The target is a DUF1653 domain-containing protein from Bacillota.

Target sequence: MSNEIKVQRPYRHFKGNLYYVHSIVKHSETGEELVSYQMLYPPYDMYVRPLKMFQEKVEEGREDNITNQVYRFELYTGK

Starting nanobody, numbered sequentially along the chain: QVQLVESGGGLVQAGGSLRLSCAASGSDVSDFAMGWYRQAPGKQRELVAAIDSDGSTEYGDFVKGRFTISRGNAKNTVYLQMNSLSVEDTAVYYCAAGVFFRGRFIAFWWGQGTQVTVSS

Structure prediction before any mutation:
């Protein structure tokens, strides 16, 4: 698990859109960790996604990997 | 948790000047952009000015050279120098922090706002 997720930080999805990670929460029945995050573009919806899925790499050969990212969500620092 | 605290708002006569300050505390904000939005009653919040960590700036079209954003050496404070104020500049001014993305300031941390009132 080398892709540690920092909360209260923006992340770019490999398709180019920006999201804000609010927190990592636990599913109260299963104990599974979930990332709580929000679109930084309209309509600004909130989502949850299993932490392990949030941390996944982009599959090799994805044509829609517009950003050429290694991970599906990468910390965005303004570069 | 980042906290953004505005100061320097108040009442000013048309044609006058005012300087707003915003101090960030909590998490390190030196790598993030900071800026100002404003909102008048019944209007949408609109960008006034933003400054990136590298000093790059963005201004709202209505500013027209009247306002200048600057950033303190430690990068946790931003200032908005507002000159040639008119009644149309009356609004609540919000400090914000975020990132520049594709040339635009995207804010995700917000202050509570400071009132600026310009009298004719």
């Amino acid at each position: 698990m080398s892709n540690e997720i920092k909360v209260q930080r923006p992340y770019r999805h490999f398709k180019g859109n920006l999201y804000y990670v609010h927190s990592i929460v636990k599913h109260s029945e299963t104990g599974e960790e979930l990332v709580s995050y929000q679109m930084l573009y309209p309509p600004y919806d909130m989502y949850v996604r299993p932490l392990k899925m949030f941390q996944e790499k982009v599959e090799e050969g994805r044509e829609d990997n517009i950003t050429n990212q290694v991970y599906r969500f990468e910390l965005y620092t303004g570069k | 948790q980042v906290q953004l605290v505005e100061s320097g708002g108040g009442l000013v006569q048309a044609g006058g000047s005012l300087r707003l300050s915003c101090a960030a505390s909590g998490s390190d904000v030196s790598d993030f952009a900071m800026g100002w939005y404003r909102q008048a009653p019944g209007k949408q919040r609109e960008l006034v000015a933003a400054i990136d960590s590298d000093g790059s700036t963005e201004y709202g079209d209505f500013v027209k050279g009247r306002f200048t954003i600057s950033r303190g050496n430690a990068k946790n404070t931003v200032y908005l120098q507002m000159n040639s104020l008119s009644v149309e500049d009356t609004a609540v001014y919000y400090c914000a922090a975020g990132v520049f993305f594709r040339g635009r300031f995207i804010a995700f941390w917000w202050g509570q706002g400071t009132q600026v009132t310009v009298s004719s």

The structures and binding effects described here may be plausible, but all are computed and none is measured.

## Design 1: Ser27Asp, Phe100Tyr, Phe101Trp

In the nanobody's CDR1 loop, Ser27 grazes target Arg9. In CDR3, Phe100 hydrogen-bonds through its backbone to target Tyr76, and Phe101 rests against target Leu18 and Tyr76. Together, the replacements are expected to help, so this design becomes the parent, the best so far and the base for further changes.

Asp27 forms a salt bridge with Arg9, while Tyr100 keeps the backbone bond. Trp101 retains the packing and adds a hydrogen bond to the backbone of target Gly16, which phenylalanine's ring cannot offer. Either new interaction could explain the gain.

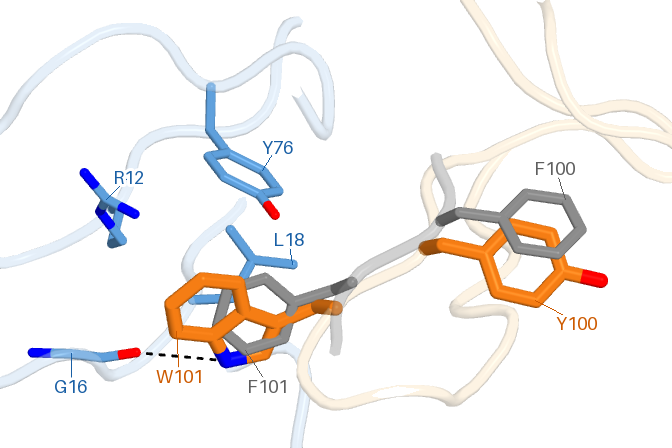
Phe101Trp and Phe100Tyr near target Gly16, Leu18 and Tyr76, with old side chains gray, new ones orange and target residues blue. Each close-up shows one of several predicted models, with close polar atoms joined by dashes; the text follows the consensus of the predictions, so the two can differ.

## Design 2: Phe32Glu

The binder's Phe32 lies against target Pro10. With glutamate there, the design is far less likely to bind, by the model.

Glu32 finds no lasting partner. Some contacts appear elsewhere, but the binder loses its salt bridge to target Arg9, its Ile106 packing against target Leu40 and its hydrogen bond to target Tyr20. Proline's nonpolar ring probably suits an aromatic neighbor much better than a charged one.

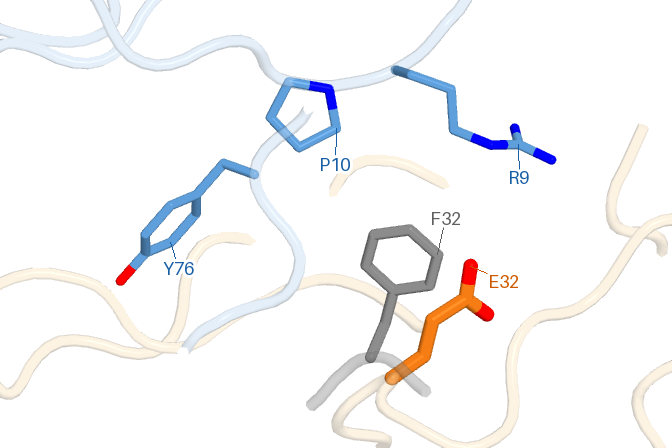
Phe32Glu beside target Arg9, Pro10 and Tyr76.

## Design 3: Val99Ile, Trp101Met, Phe108Ile

In the parent's CDR3, Val99 touches target Tyr76 and Thr77, Trp101 engages target Gly16, Leu18 and Tyr76, and Phe108 covers target Pro10, Tyr20 and Leu40. Replacing all three is expected to hurt badly.

The model cannot place this nanobody reliably, so there are no new contacts to read. All three positions remain hydrophobic, which suggests that shape matters too.

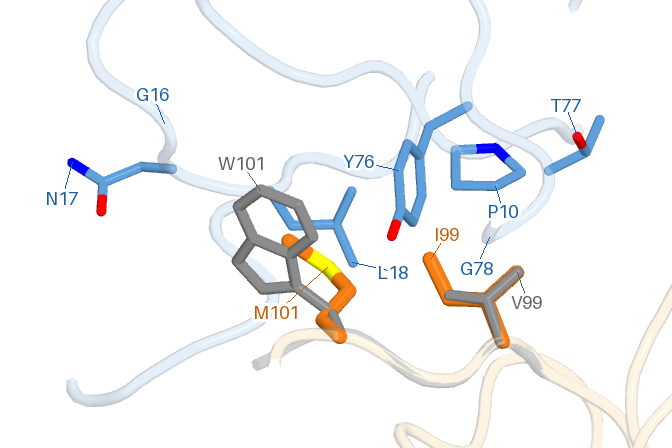
Trp101Met and Val99Ile, laid onto the parent's pose, near target Gly16, Leu18, Tyr76 and Thr77.

## Design 4: Arg102Leu, Ile106Leu, Phe108Met

The binder's Arg102 skims target Lys15, Gly16 and Asn17. Its Ile106 and Phe108 share target Leu40, with Phe108 also reaching target Pro10 and Tyr20. The model finds this combination much less likely to bind.

Leu102 has no stable contact, Leu106 only brushes target Leu18, and Met108 keeps just Pro10 and Tyr20. Both side chains have let go of Leu40, a plausible cause of the drop.

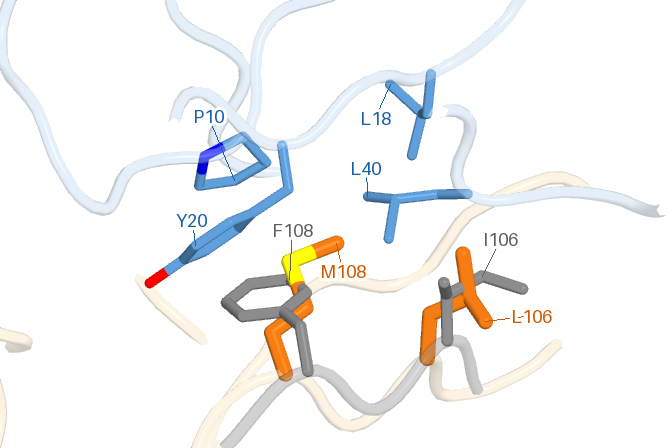
Phe108Met and Ile106Leu with target Pro10, Leu18, Tyr20 and Leu40.

## Design 5: Asp27Ser, Tyr100Phe, Trp109Tyr

Two binder residues revert: Asp27, which pairs with target Arg9, and Tyr100, whose backbone bonds to target Tyr76. The third, Trp109, leans on Arg9 and hydrogen-bonds to target Tyr20. Binding becomes far less likely, by the model.

Phe100 keeps the backbone bond. Ser27 disengages, though the binder's Asp28 picks up salt bridges to target Lys6 and Arg9. Tyr109 bonds to the backbone of target Gln8 instead of Tyr20. Since Arg9 still has an acidic partner, losing the tryptophan may be the larger cost.

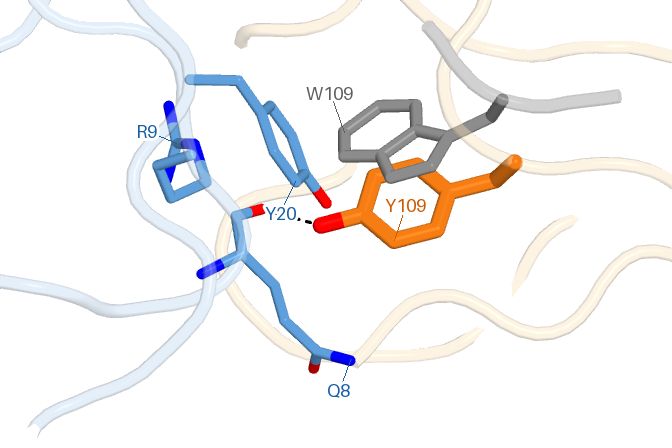
Trp109Tyr beside target Gln8, Arg9 and Tyr20.

## Design 6: Phe32Trp, Trp101Met, Phe108Ser

The binder's Phe32 and Phe108 both meet target Pro10, and Phe108 extends to target Tyr20 and Leu40. Trp101 spans target Gly16, Leu18 and Tyr76. These replacements are expected to hurt severely.

No dependable pose emerges. Taking two rings out of CDR3 probably removes much of the packing surface, though the bulkier Trp32 could also contribute.

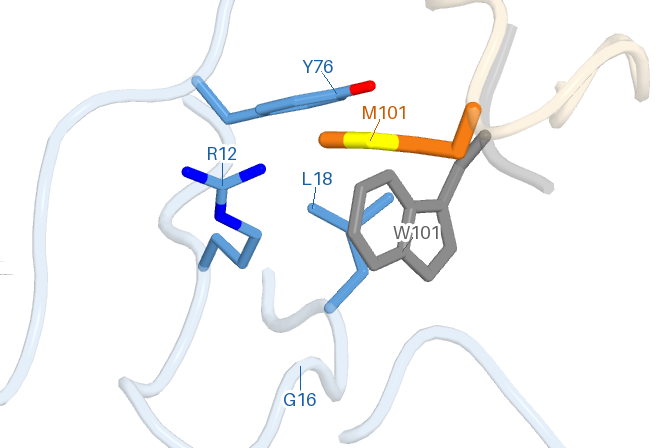
Trp101Met, laid onto the parent's pose, near target Gly16, Leu18 and Tyr76.

## Design 7: Asp31Glu, Val99Gln, Trp101Asp

The parent's Asp31 lightly touches target Thr77 and Lys79. Its Val99 sits against target Tyr76 and Thr77, and its Trp101 contacts target Gly16, Leu18 and Tyr76. By the model, the new design is much less likely to bind.

Its placement is again uncertain. Polar side chains at 99 and 101 are likely poor substitutes for nonpolar packing, since burying them means stripping away their water.

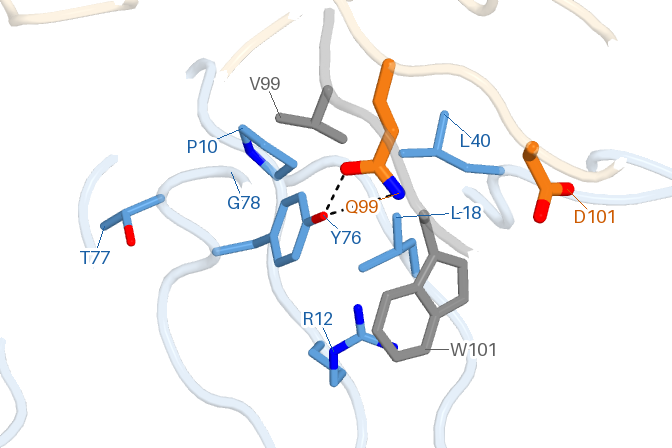
Val99Gln and Trp101Asp with target Leu18, Tyr76 and Thr77.

## Design 8: Ile106Tyr

The binder's Ile106 nestles against target Leu40. A tyrosine here is expected to hurt a great deal.

Tyr106 makes a hydrogen bond to the Leu40 backbone, but the binder loses the bonds from Tyr100 to target Tyr76 and from Trp109 to target Tyr20. Accommodating the larger ring may shift CDR3, so that a local gain disturbs the rest of the loop.

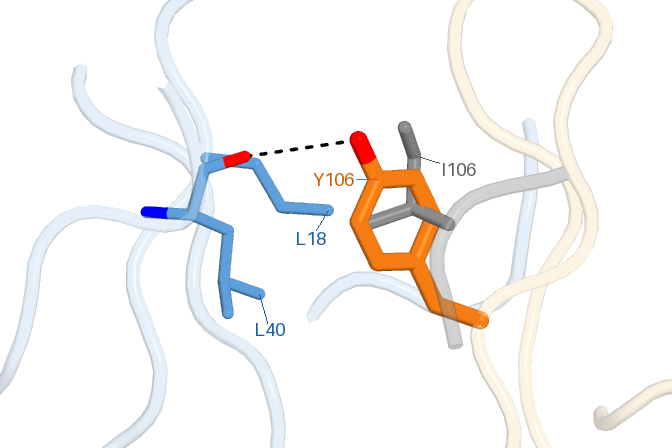
Ile106Tyr beside target Leu18 and Leu40.

## Design 9: Phe32Tyr

This replacement adds a hydroxyl to the binder ring that rests on target Pro10. The design is more likely to bind, by the model, and becomes the new parent, carrying Tyr32 along with Asp27, Tyr100 and Trp101.

Tyr32 holds on to Pro10 and also reaches target Thr77. Unlike glutamate, it preserves the aromatic packing, and its extra length probably lets it span both target residues.

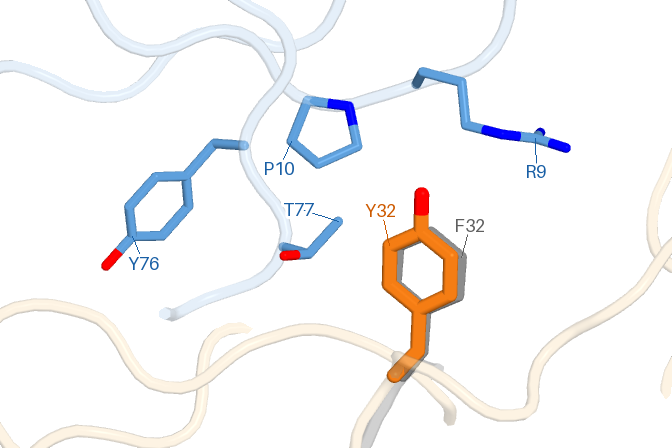
Phe32Tyr among target Arg9, Pro10, Tyr76 and Thr77.

## Design 10: Asp27Tyr

The parent's Asp27 forms a salt bridge with target Arg9. Tyrosine is expected to make little difference, and the parent keeps its aspartate.

Tyr27 makes only glancing contact with target Lys6 and Arg9. The salt bridge therefore looks dispensable in this parent, hinting that the gain in Design 1 owes more to CDR3.

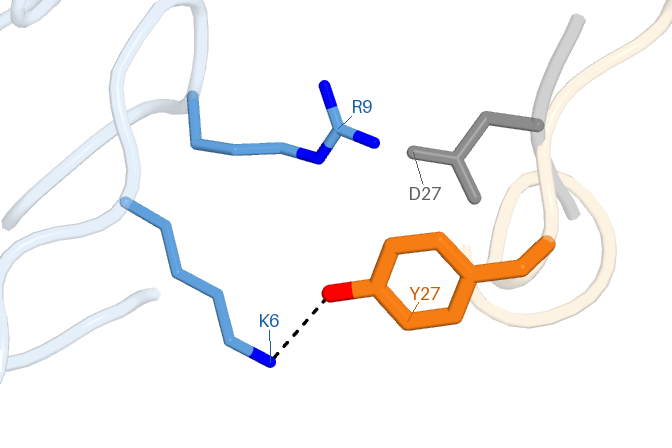
Asp27Tyr near target Lys6 and Arg9.

## Design 11: Tyr100His, Trp101Thr, Arg102Gln

In the current parent, Trp101 bonds to target Gly16 and lies against target Asn17, Leu18, Tyr41 and Tyr76. On either side, the Tyr100 backbone bonds to Tyr76 and Arg102 skims target residues 15 to 17. The model rates the altered loop far less likely to bind.

Thr101 reaches only Leu18, while His100 and Gln102 make no persistent contact. The bond from Trp109 to target Tyr20 also disappears. Threonine seems too small for the surface that tryptophan covers, although its neighbors may share the blame.

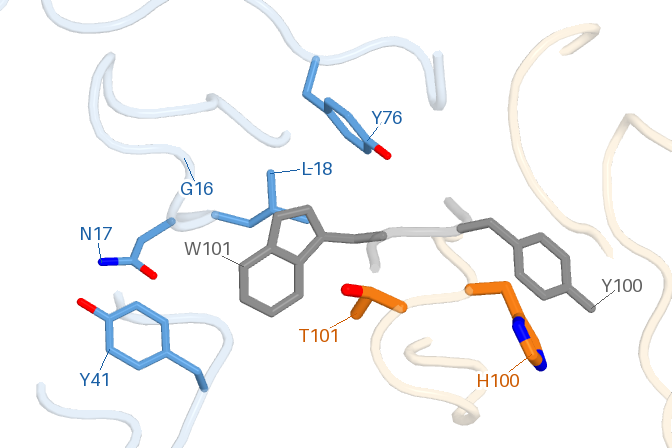
Trp101Thr and Tyr100His with target Gly16, Asn17, Leu18, Tyr41 and Tyr76.

## Design 12: Val99Thr, Arg102Gly, Ile106Leu

The binder's Val99 contacts target Tyr76 and Thr77, Arg102 grazes the target around Gly16, and Ile106 now touches both target Leu18 and Leu40. This set is expected to hurt greatly.

Thr99 keeps Tyr76 and adds a hydrogen bond to it, Gly102 has no stable partner, and Leu106 retains only Leu40. CDR1 gains contacts toward the target's C-terminus, but Tyr32 leaves target Pro10 and Tyr100 loses its backbone bond. The binder may be settling into a poorer fit, with no single replacement clearly responsible.

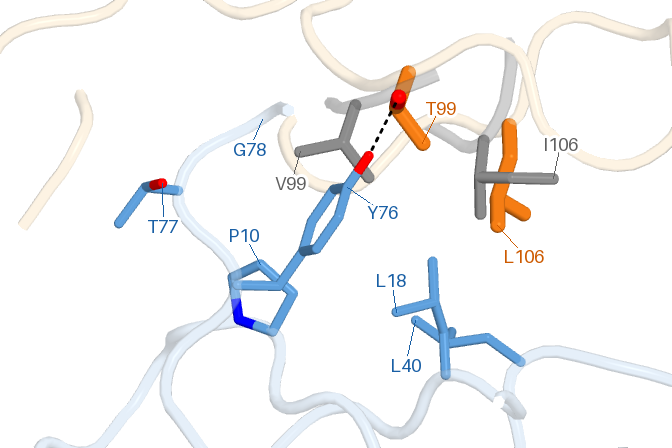
Val99Thr and Ile106Leu near target Leu18, Leu40, Tyr76 and Thr77.

## Design 13: Asp31Tyr, Tyr32Asp, Trp109Gly

The parent's Asp31 and Tyr32 both rest on target Thr77, and Tyr32 also covers target Pro10. Its Trp109 engages target Arg9 and Tyr20. With these replacements, the modelled chance of binding falls steeply.

Asp32 forms a salt bridge with Arg9, but Tyr31 hardly reaches Thr77, Gly109 disengages, and Ile106 loses its packing. New charge pairing apparently cannot make up for the missing rings at 32 and 109.

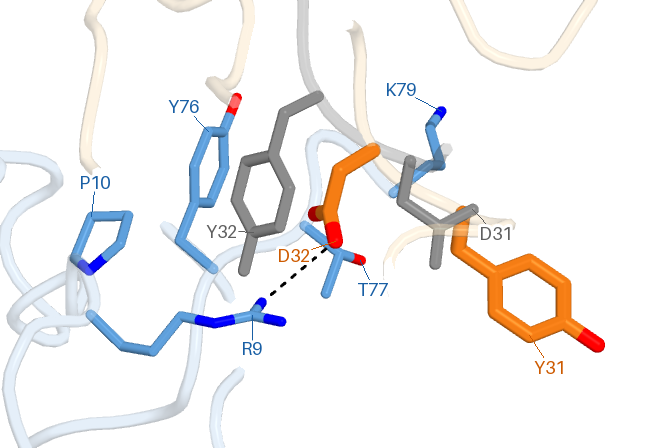
Tyr32Asp and Asp31Tyr beside target Arg9, Pro10 and Thr77.

## Design 14: Asp27Ser, Val99Glu, Phe108Trp

The binder's Asp27 pairs with target Arg9, Val99 meets target Tyr76 and Thr77, and Phe108 fits against target Pro10, Tyr20 and Leu40. The resulting design is far less likely to bind, by the model.

There is no trustworthy pose to inspect. Because Design 10 tolerates losing the salt bridge, a buried charge at 99 or crowding at 108 is the likelier cause.

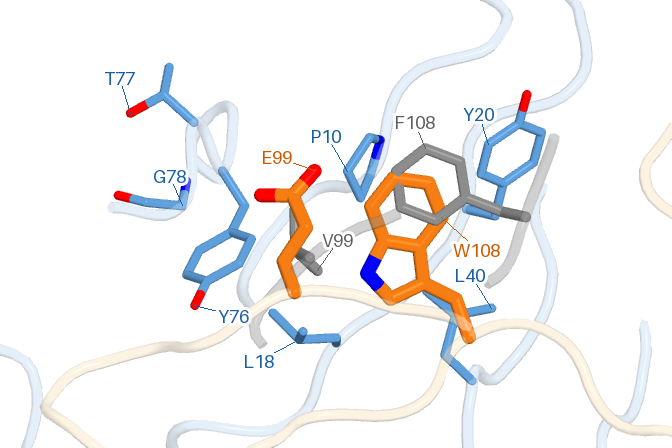
Val99Glu and Phe108Trp with target Pro10, Tyr20, Leu40, Tyr76 and Thr77.

## Design 15: Ile106Leu

Here leucine is tried alone in place of the binder's Ile106, which touches target Leu18 and Leu40. It is expected to hurt, though less sharply than the combinations containing it.

Leu106 merely brushes Leu18. Arg102 gains a hydrogen bond to target Asn17, but Trp101 and Trp109 lose theirs to target Gly16 and Tyr20. Leucine and isoleucine are the same size, so the position of the branch probably matters for seating the loop.

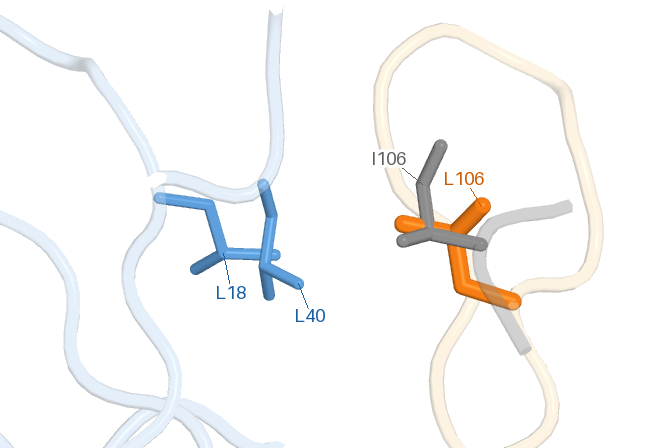
Ile106Leu beside target Leu18 and Leu40.

## Design 16: Trp109Tyr

The binder's Trp109 lies along target Arg9 and hydrogen-bonds to target Tyr20. Tyrosine alone makes binding much less likely, by the model, and the parent stands.

Tyr109 hydrogen-bonds to Arg9 and the backbone of target Gln8, but not to Tyr20. The binder's Asp31, Tyr32 and Ile106 each lose some packing as well. Tryptophan's broad ring and NH seem to hold an arrangement that tyrosine cannot, consistent with Design 5.

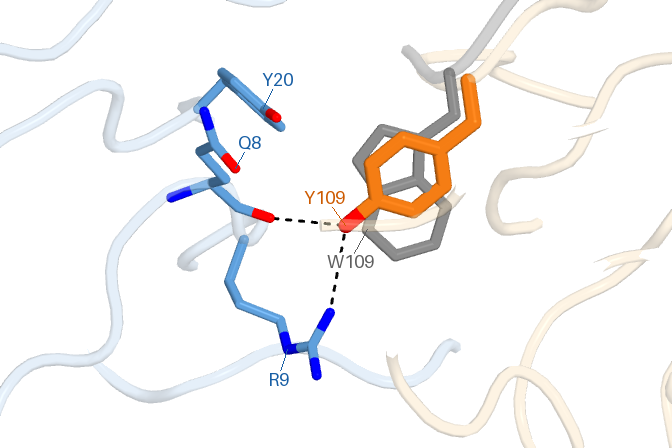
Trp109Tyr with target Gln8, Arg9 and Tyr20.

## What this target wants

The best design overall is Design 9, carrying Ser27Asp, Phe32Tyr, Phe100Tyr and Phe101Trp. By the model, it is far more likely to bind than the starting nanobody, and its interface is predicted with confidence.

Final sequence: QVQLVESGGGLVQAGGSLRLSCAASGDDVSDYAMGWYRQAPGKQRELVAAIDSDGSTEYGDFVKGRFTISRGNAKNTVYLQMNSLSVEDTAVYYCAAGVYWRGRFIAFWWGQGTQVTVSS

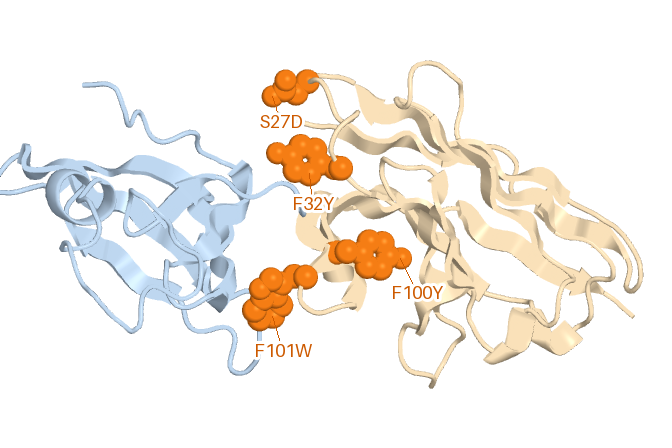
The whole final complex, with the target pale blue, the binder pale orange and the side chains that differ from the start as orange spheres.

The predictions favor aromatic side chains that cover a broad surface and carry a polar group. Binder Trp101 spans target Asn17, Leu18, Tyr41 and Tyr76 while bonding to the backbone of target Gly16. Trp109 joins target Arg9 and Tyr20, and Tyr32 bridges target Pro10 and Thr77. Single replacements support the choices at 32 and 109, whereas position 101 only ever changes alongside others.

Around these rings, the predictions favor closely fitting nonpolar residues. Binder Ile106 suits target Leu18 and Leu40 better than leucine or tyrosine does. Phe108 on target Pro10, Tyr20 and Leu40 and Val99 on target Tyr76 and Thr77 also look worth keeping, on the evidence of combined replacements. Binder position 100 contributes through its backbone, and position 27 accepts either aspartate or tyrosine.

The model disfavors designs that shrink the key rings or put charges at packing positions such as 32, 99 and 101. It also gives little reason to chase a new hydrogen bond or salt bridge at the expense of the existing fit.